User: What surface does this minibinder cover on its target, a tetratricopeptide repeat protein from Acinetobacter?

Target sequence, possibly a single domain: ITLVQLDQSEKAVQVYDELISQFKDSKIEEIQGILAKAYFNNGVALGDLDQSEKAVQVYAEFISQFKDSKNEEIQDAITRATKKIARNKL

Starting binder sequence: SPAKENLRDAALDMMIFAMKNPKDVSKEVSEKIYKLIAIIMSYFNDDDDDDDDEEDFIAAARELGRLMSKHFKGNGEFKKLLKKMEKAIEELQ

Advisor: It lays two helices across a helical face of the target, where Ala12, Val15, Leu19, Phe23 and Ile34 form a nonpolar patch bordered by Gln8, Lys11, Glu18 and Asn41. All structures and effects here come from computational prediction, with nothing measured. Each round makes substitutions in the template, the best binder so far, and is compared with it.

User: What happens with glycine in place of Asp9 and proline in place of Ile16?

Advisor: Predicted affinity falls. Gly9 removes a charge near the target's like-charged Asp7, but Pro16 gives up isoleucine's contacts with target Lys11 and Gln14. Both newcomers also tend to destabilize helices, which may contribute.

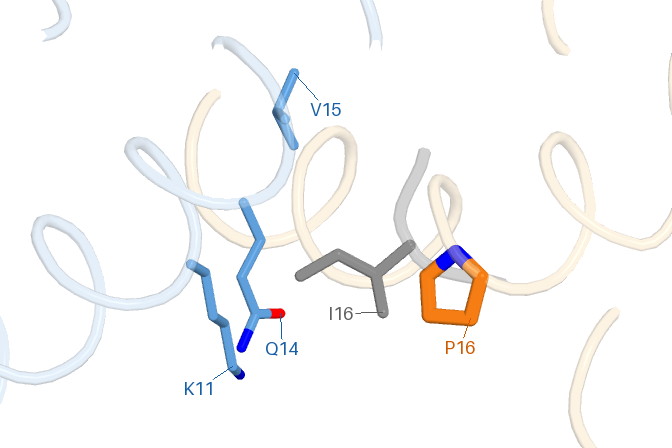
Proline in place of Ile16 near target Lys11, Gln14 and Val15, with the old side chain gray, the new one orange and target residues blue. These views use one predicted model apiece and draw its polar contacts as dashes; the text follows the consensus of the predictions, so the two can differ.

User: And tyrosine in place of Leu36, with glycine in place of Asn45?

Advisor: Computed binding holds about level, so the template stays. Neither residue at position 36 keeps contact with the target. Gly45 loses the loop's hydrogen bond to target Asn41, which suggests that bond is dispensable.

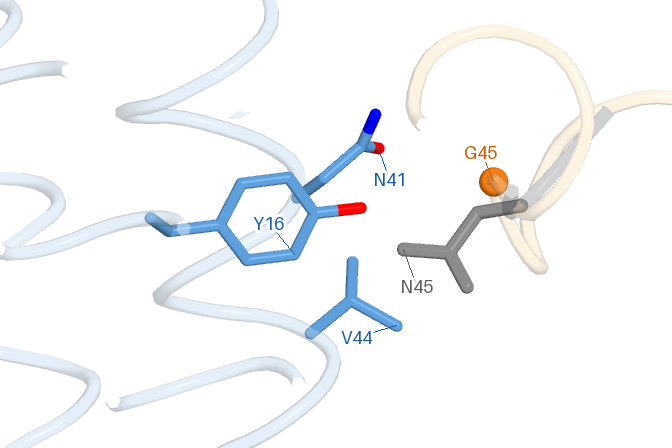
Glycine in place of Asn45, with target Tyr16, Asn41 and Val44.

User: What about isoleucine in place of Met15 and alanine in place of Ile37?

Advisor: The pair is computed to be favorable and enters the template. Ile15 rests against target Val15 as methionine did, while Ala37 largely withdraws from target Leu19. The binder's Ile16 now reaches Val15, and its Met19 reaches Leu19. The helices may be settling more snugly, though neither substitution can take sole credit.

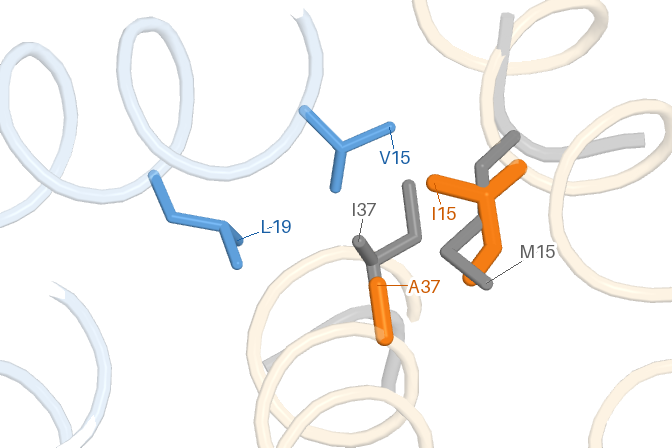
Isoleucine in place of Met15 and alanine in place of Ile37, with target Val15 and Leu19.

User: Isoleucine in place of Leu12, and leucine in place of Met41?

Advisor: Predicted affinity falls sharply. Leu12 spans target Gln8, Lys11 and Ala12, whereas isoleucine holds only Lys11. Leu41 keeps target Val15 and Tyr16 but loses Ala12 and a backbone hydrogen bond to Tyr16. Both substitutions retreat from Ala12, so shape seems to matter even among nonpolar residues.

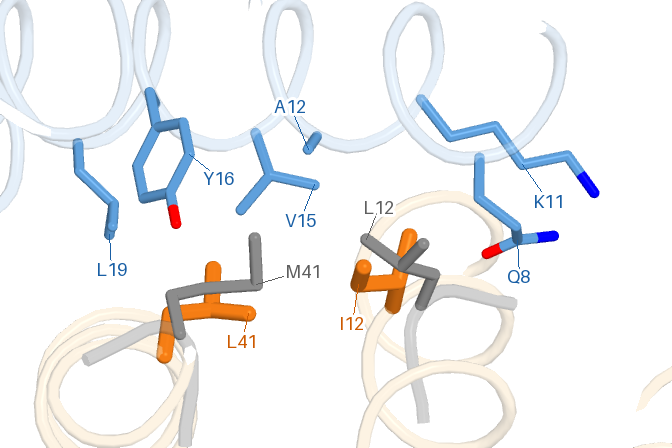
Isoleucine in place of Leu12 and leucine in place of Met41, with target Gln8, Lys11, Ala12, Val15, Tyr16 and Leu19.

User: How does phenylalanine in place of Leu12 fare with valine in place of Ala38?

Advisor: The calculation strongly disfavors them. Phe12 lets go of target Gln8, and Val38 keeps target Ile34 but loses Leu19. The binder's Tyr34 also loses its hydrogen bond to target Glu18, so the added bulk may unsettle neighboring contacts.

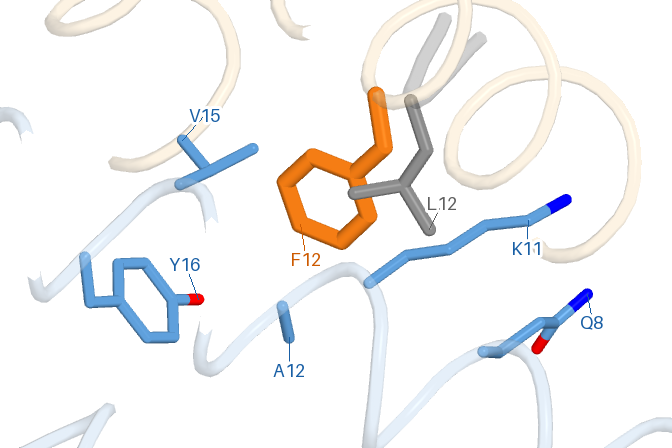
Phenylalanine in place of Leu12, with target Gln8, Lys11, Ala12, Val15 and Tyr16.

User: Suppose threonine goes in place of both Ile15 and Asn45.

Advisor: Computed binding goes down steeply. Thr45 drops the hydrogen bond to target Asn41, but glycine did so without evident cost. Suspicion therefore leans toward Thr15, which still meets target Val15 but brings a hydroxyl to a nonpolar surface.

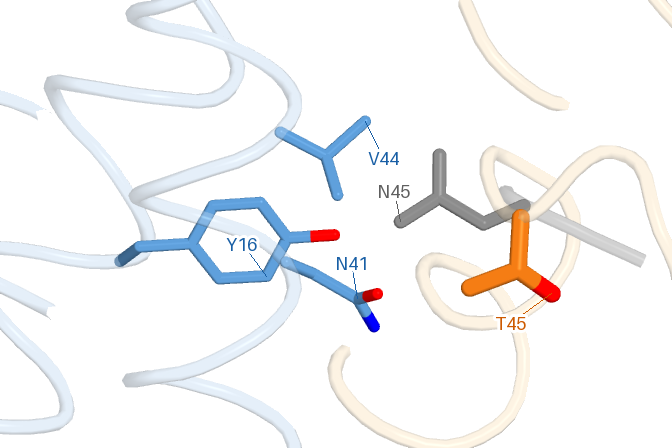
Threonine in place of Asn45, with target Tyr16, Asn41 and Val44.

User: What of threonine in place of Ile16 and phenylalanine in place of Tyr34?

Advisor: They are predicted to impair binding. Ile16 lies against target Lys11, Gln14 and Val15, a stretch threonine only grazes. Phe34 retains target Gln22 and Phe23 but slips off Leu19 and Glu18, and it lacks the hydroxyl that bonds to that glutamate. Either loss could be responsible.

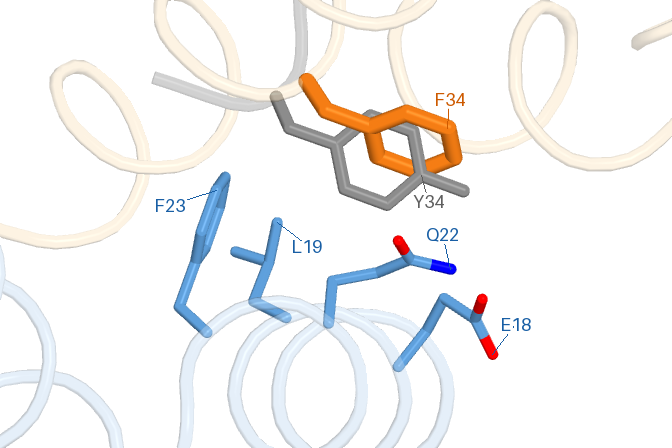
Phenylalanine in place of Tyr34, with target Glu18, Leu19, Gln22 and Phe23.

User: Arginine in place of Lys20, plus asparagine in place of Phe44?

Advisor: This is computed to be highly unfavorable. The original residues merely brush target Gln14 and Tyr16, respectively, and losing such light contacts hardly explains the drop. The damage may be indirect, since the binder's Leu12 leaves target Ala12 and its Tyr34 stops bonding to target Glu18.

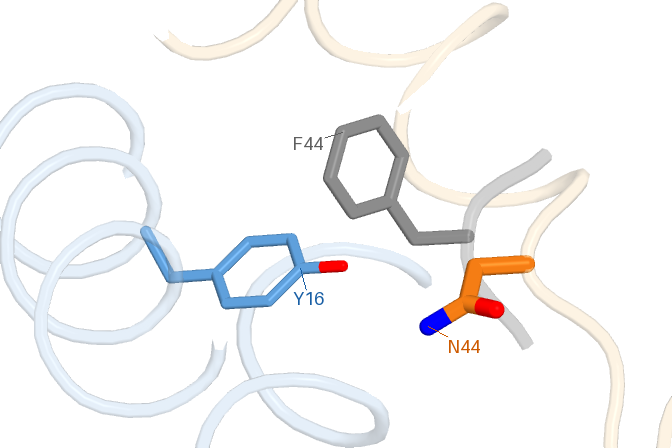
Asparagine in place of Phe44, with target Tyr16.

User: What comes of glutamate in place of Ala38 and proline in place of Ser42?

Advisor: Predicted affinity falls a long way, and the binder shifts on the target. Glu38 trades target Leu19 for Lys37 while keeping Ile34. Pro42, where serine made only light contact, gains a backbone hydrogen bond to target Asn41. A charge beside the nonpolar patch and a proline in a helix are both plausible culprits.

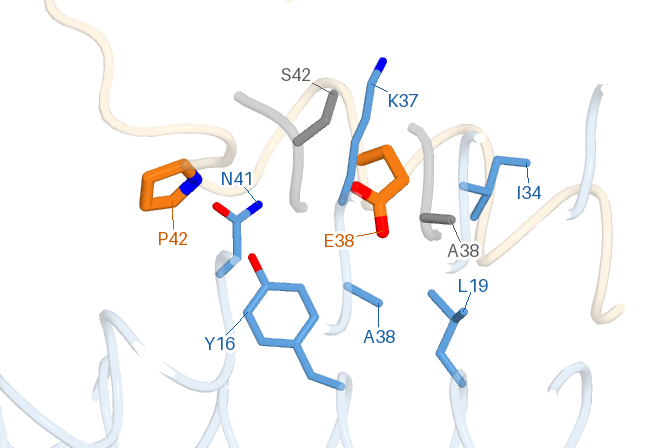
Glutamate in place of Ala38 and proline in place of Ser42, with target Tyr16, Leu19, Ile34, Lys37, Ala38 and Asn41.

User: And valine in place of both Leu12 and Ala38?

Advisor: The combination is heavily disfavored by the calculation. Val38 preserves alanine's contacts with target Leu19 and Ile34, but Val12 abandons target Gln8 and Ala12, holding just Lys11. That echoes isoleucine and hints that branching next to the backbone suits position 12 poorly.

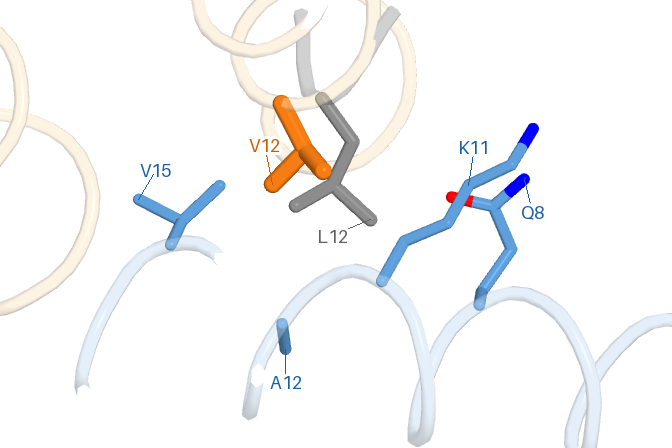
Valine in place of Leu12, with target Gln8, Lys11, Ala12 and Val15.

User: How about valine in place of Met19 and leucine in place of Ala38?

Advisor: Predicted affinity is essentially unchanged, and the template stands. Val19 loses target Val15 and Leu19, keeping Glu18, while Leu38 adds target Phe23 and Leu35 to alanine's contacts. Gain and loss may cancel. Position 38 can evidently hold a larger nonpolar group.

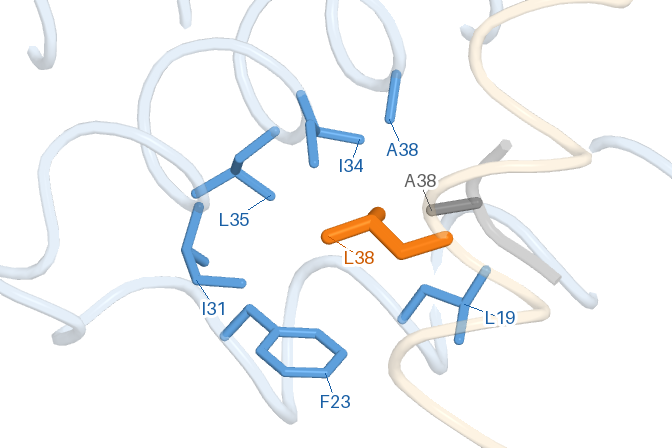
Leucine in place of Ala38, with target Leu19, Phe23, Ile31, Ile34, Leu35 and Ala38.

User: Leucine in place of Ile16, with histidine in place of Met19?

Advisor: These are predicted to impair binding severely. Leu16 meets the same target residues as isoleucine. His19 leaves target Val15 and Leu19 and hydrogen-bonds to Glu18, while the binder's Tyr34 loses its own bond there. Valine gave up the same nonpolar contacts, so histidine's polarity or competition with tyrosine may be the added cost.

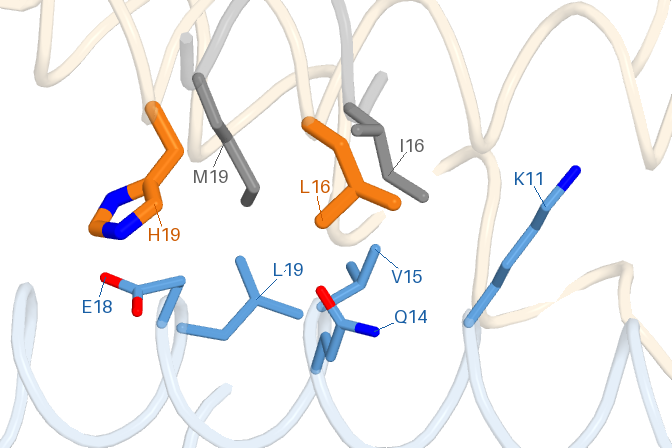
Leucine in place of Ile16 and histidine in place of Met19, with target Lys11, Gln14, Val15, Glu18 and Leu19.

User: What follows from alanine in place of Ile15 and leucine in place of Glu31?

Advisor: Computed binding goes far down. Leu31 engages target Phe23, Ile31 and Ile34, where glutamate only skimmed Phe23, and Ala15 still touches target Val15. However, the binder's Ile16 loses Val15 and its Met19 loses target Leu19. Isoleucine's bulk at position 15 may help keep those neighbors seated.

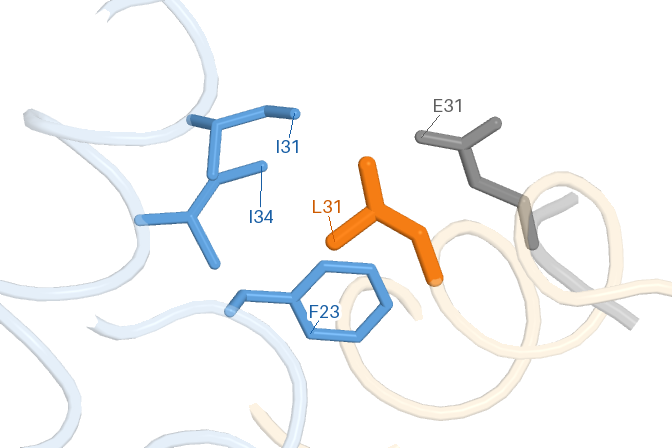
Leucine in place of Glu31, with target Phe23, Ile31 and Ile34.

User: Aspartate in place of Lys35, together with asparagine in place of Phe44?

Advisor: The calculation finds this very unfavorable and cannot place the binder reliably, so the new contacts are unknown. Lys35 lies against target Ile31, near Glu30, which might repel an aspartate. But Asn44, replacing a light contact with target Tyr16, has accompanied a large drop before and could be to blame.

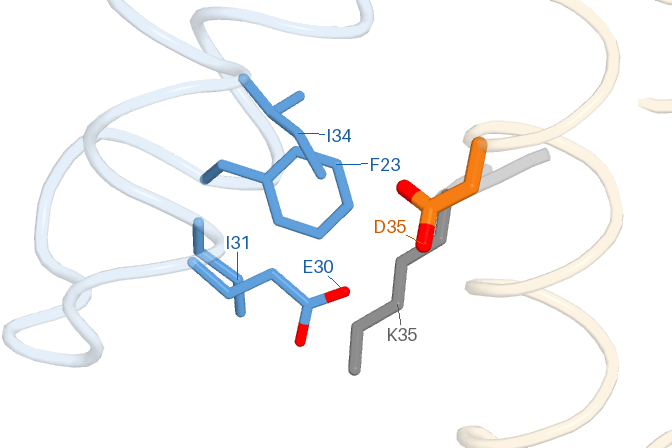
Aspartate in place of Lys35, overlaid on the template's pose, with target Phe23, Glu30, Ile31 and Ile34.

User: What about alanine in place of Pro22 and glycine in place of Ala38?

Advisor: Predicted affinity rises, and both join the template. Position 22 has no lasting target contact either way, and Gly38 loosens alanine's hold on target Leu19 and Ile34. Elsewhere, the binder's Leu12 gains target Val15 and its Met41 gains a backbone hydrogen bond to target Asn41. Glycine may allow a closer approach, or alanine may steady the first helix; the pairing leaves this open.

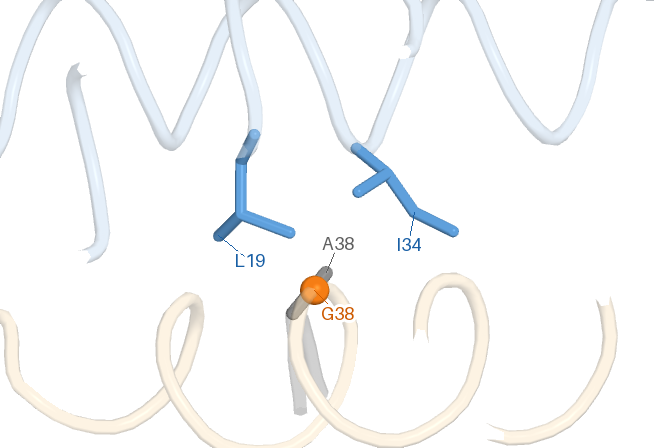
Glycine in place of Ala38, with target Leu19 and Ile34.

User: Glutamine in place of Asp9, and arginine in place of Asp46?

Advisor: Computed binding hardly moves, so neither is kept. Arg46 turns a like-charge encounter with target Asp48 into a salt bridge, while Gln9 gives up aspartate's hydrogen bond to target Gln8. These edge effects may offset each other, or both may be small.

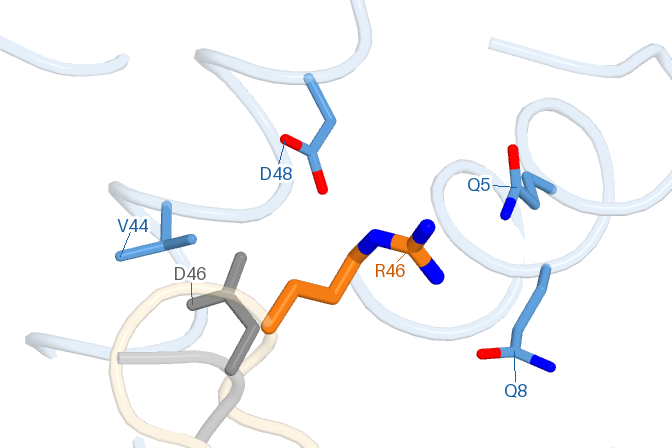
Arginine in place of Asp46, with target Gln5, Gln8, Val44 and Asp48.

User: And phenylalanine in place of Met19, with tyrosine in place of Phe44?

Advisor: The calculation is roughly neutral, leaving the template as it is. Phe19 covers target Val15, Glu18 and Leu19 just as methionine does, and Tyr44 stays in light contact around target Tyr16. Preserving each position's chemical character probably explains the tolerance.

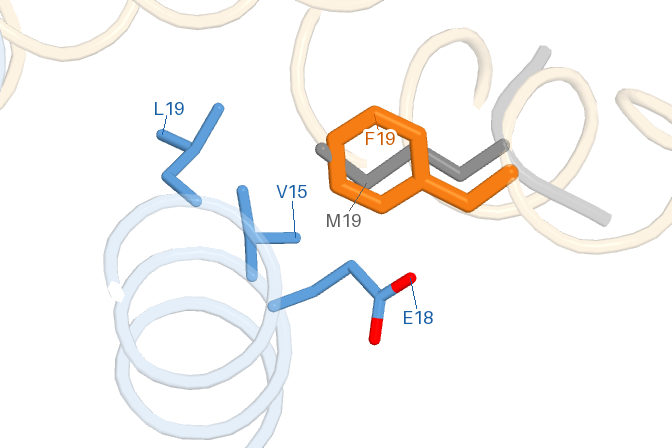
Phenylalanine in place of Met19, with target Val15, Glu18 and Leu19.

User: Which design comes out best, and what does this target want?

Advisor: The best carries Ile15, Ala22, Ala37 and Gly38. It has a confidently modelled interface and far higher predicted affinity than the start.

Final binder sequence: SPAKENLRDAALDMIIFAMKNAKDVSKEVSEKIYKLAGIIMSYFNDDDDDDDDEEDFIAAARELGRLMSKHFKGNGEFKKLLKKMEKAIEELQ

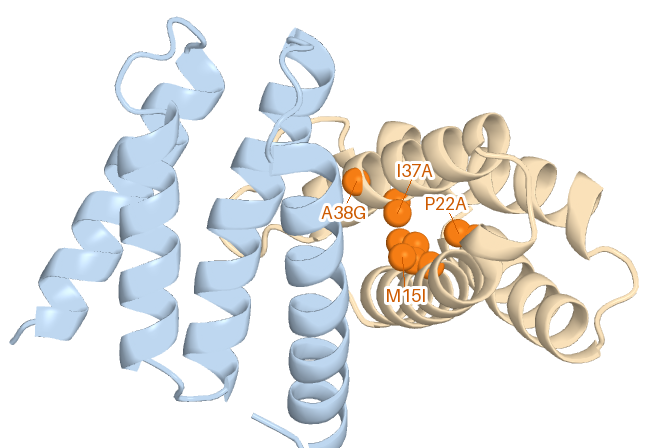
The whole final complex, with the target pale blue, the binder pale orange and side chains that differ from the start as orange spheres.

The predictions favor nonpolar cover over the target's Ala12, Val15 and Leu19. On the binder's first helix, that means leucine at 12, isoleucine at 15 and 16, and methionine or phenylalanine at 19. On the second, it means Met41 across the patch and Tyr34 against target Phe23, bonding to Glu18. Small residues at 37 and 38 are favored, although leucine at 38 is tolerated alongside Val19. At the rim, binder Asp13 and Lys35 form salt bridges with target Lys11 and Glu30.

Since substitutions come in pairs, individual blame is uncertain. Still, the predictions argue against replacing Leu12, putting polar residues at 15, 16 or 19, placing acids at 35 or 38, losing the aromatic ring at 44, or adding proline within the helices. They favor preserving the central fit over collecting extra contacts at the edges.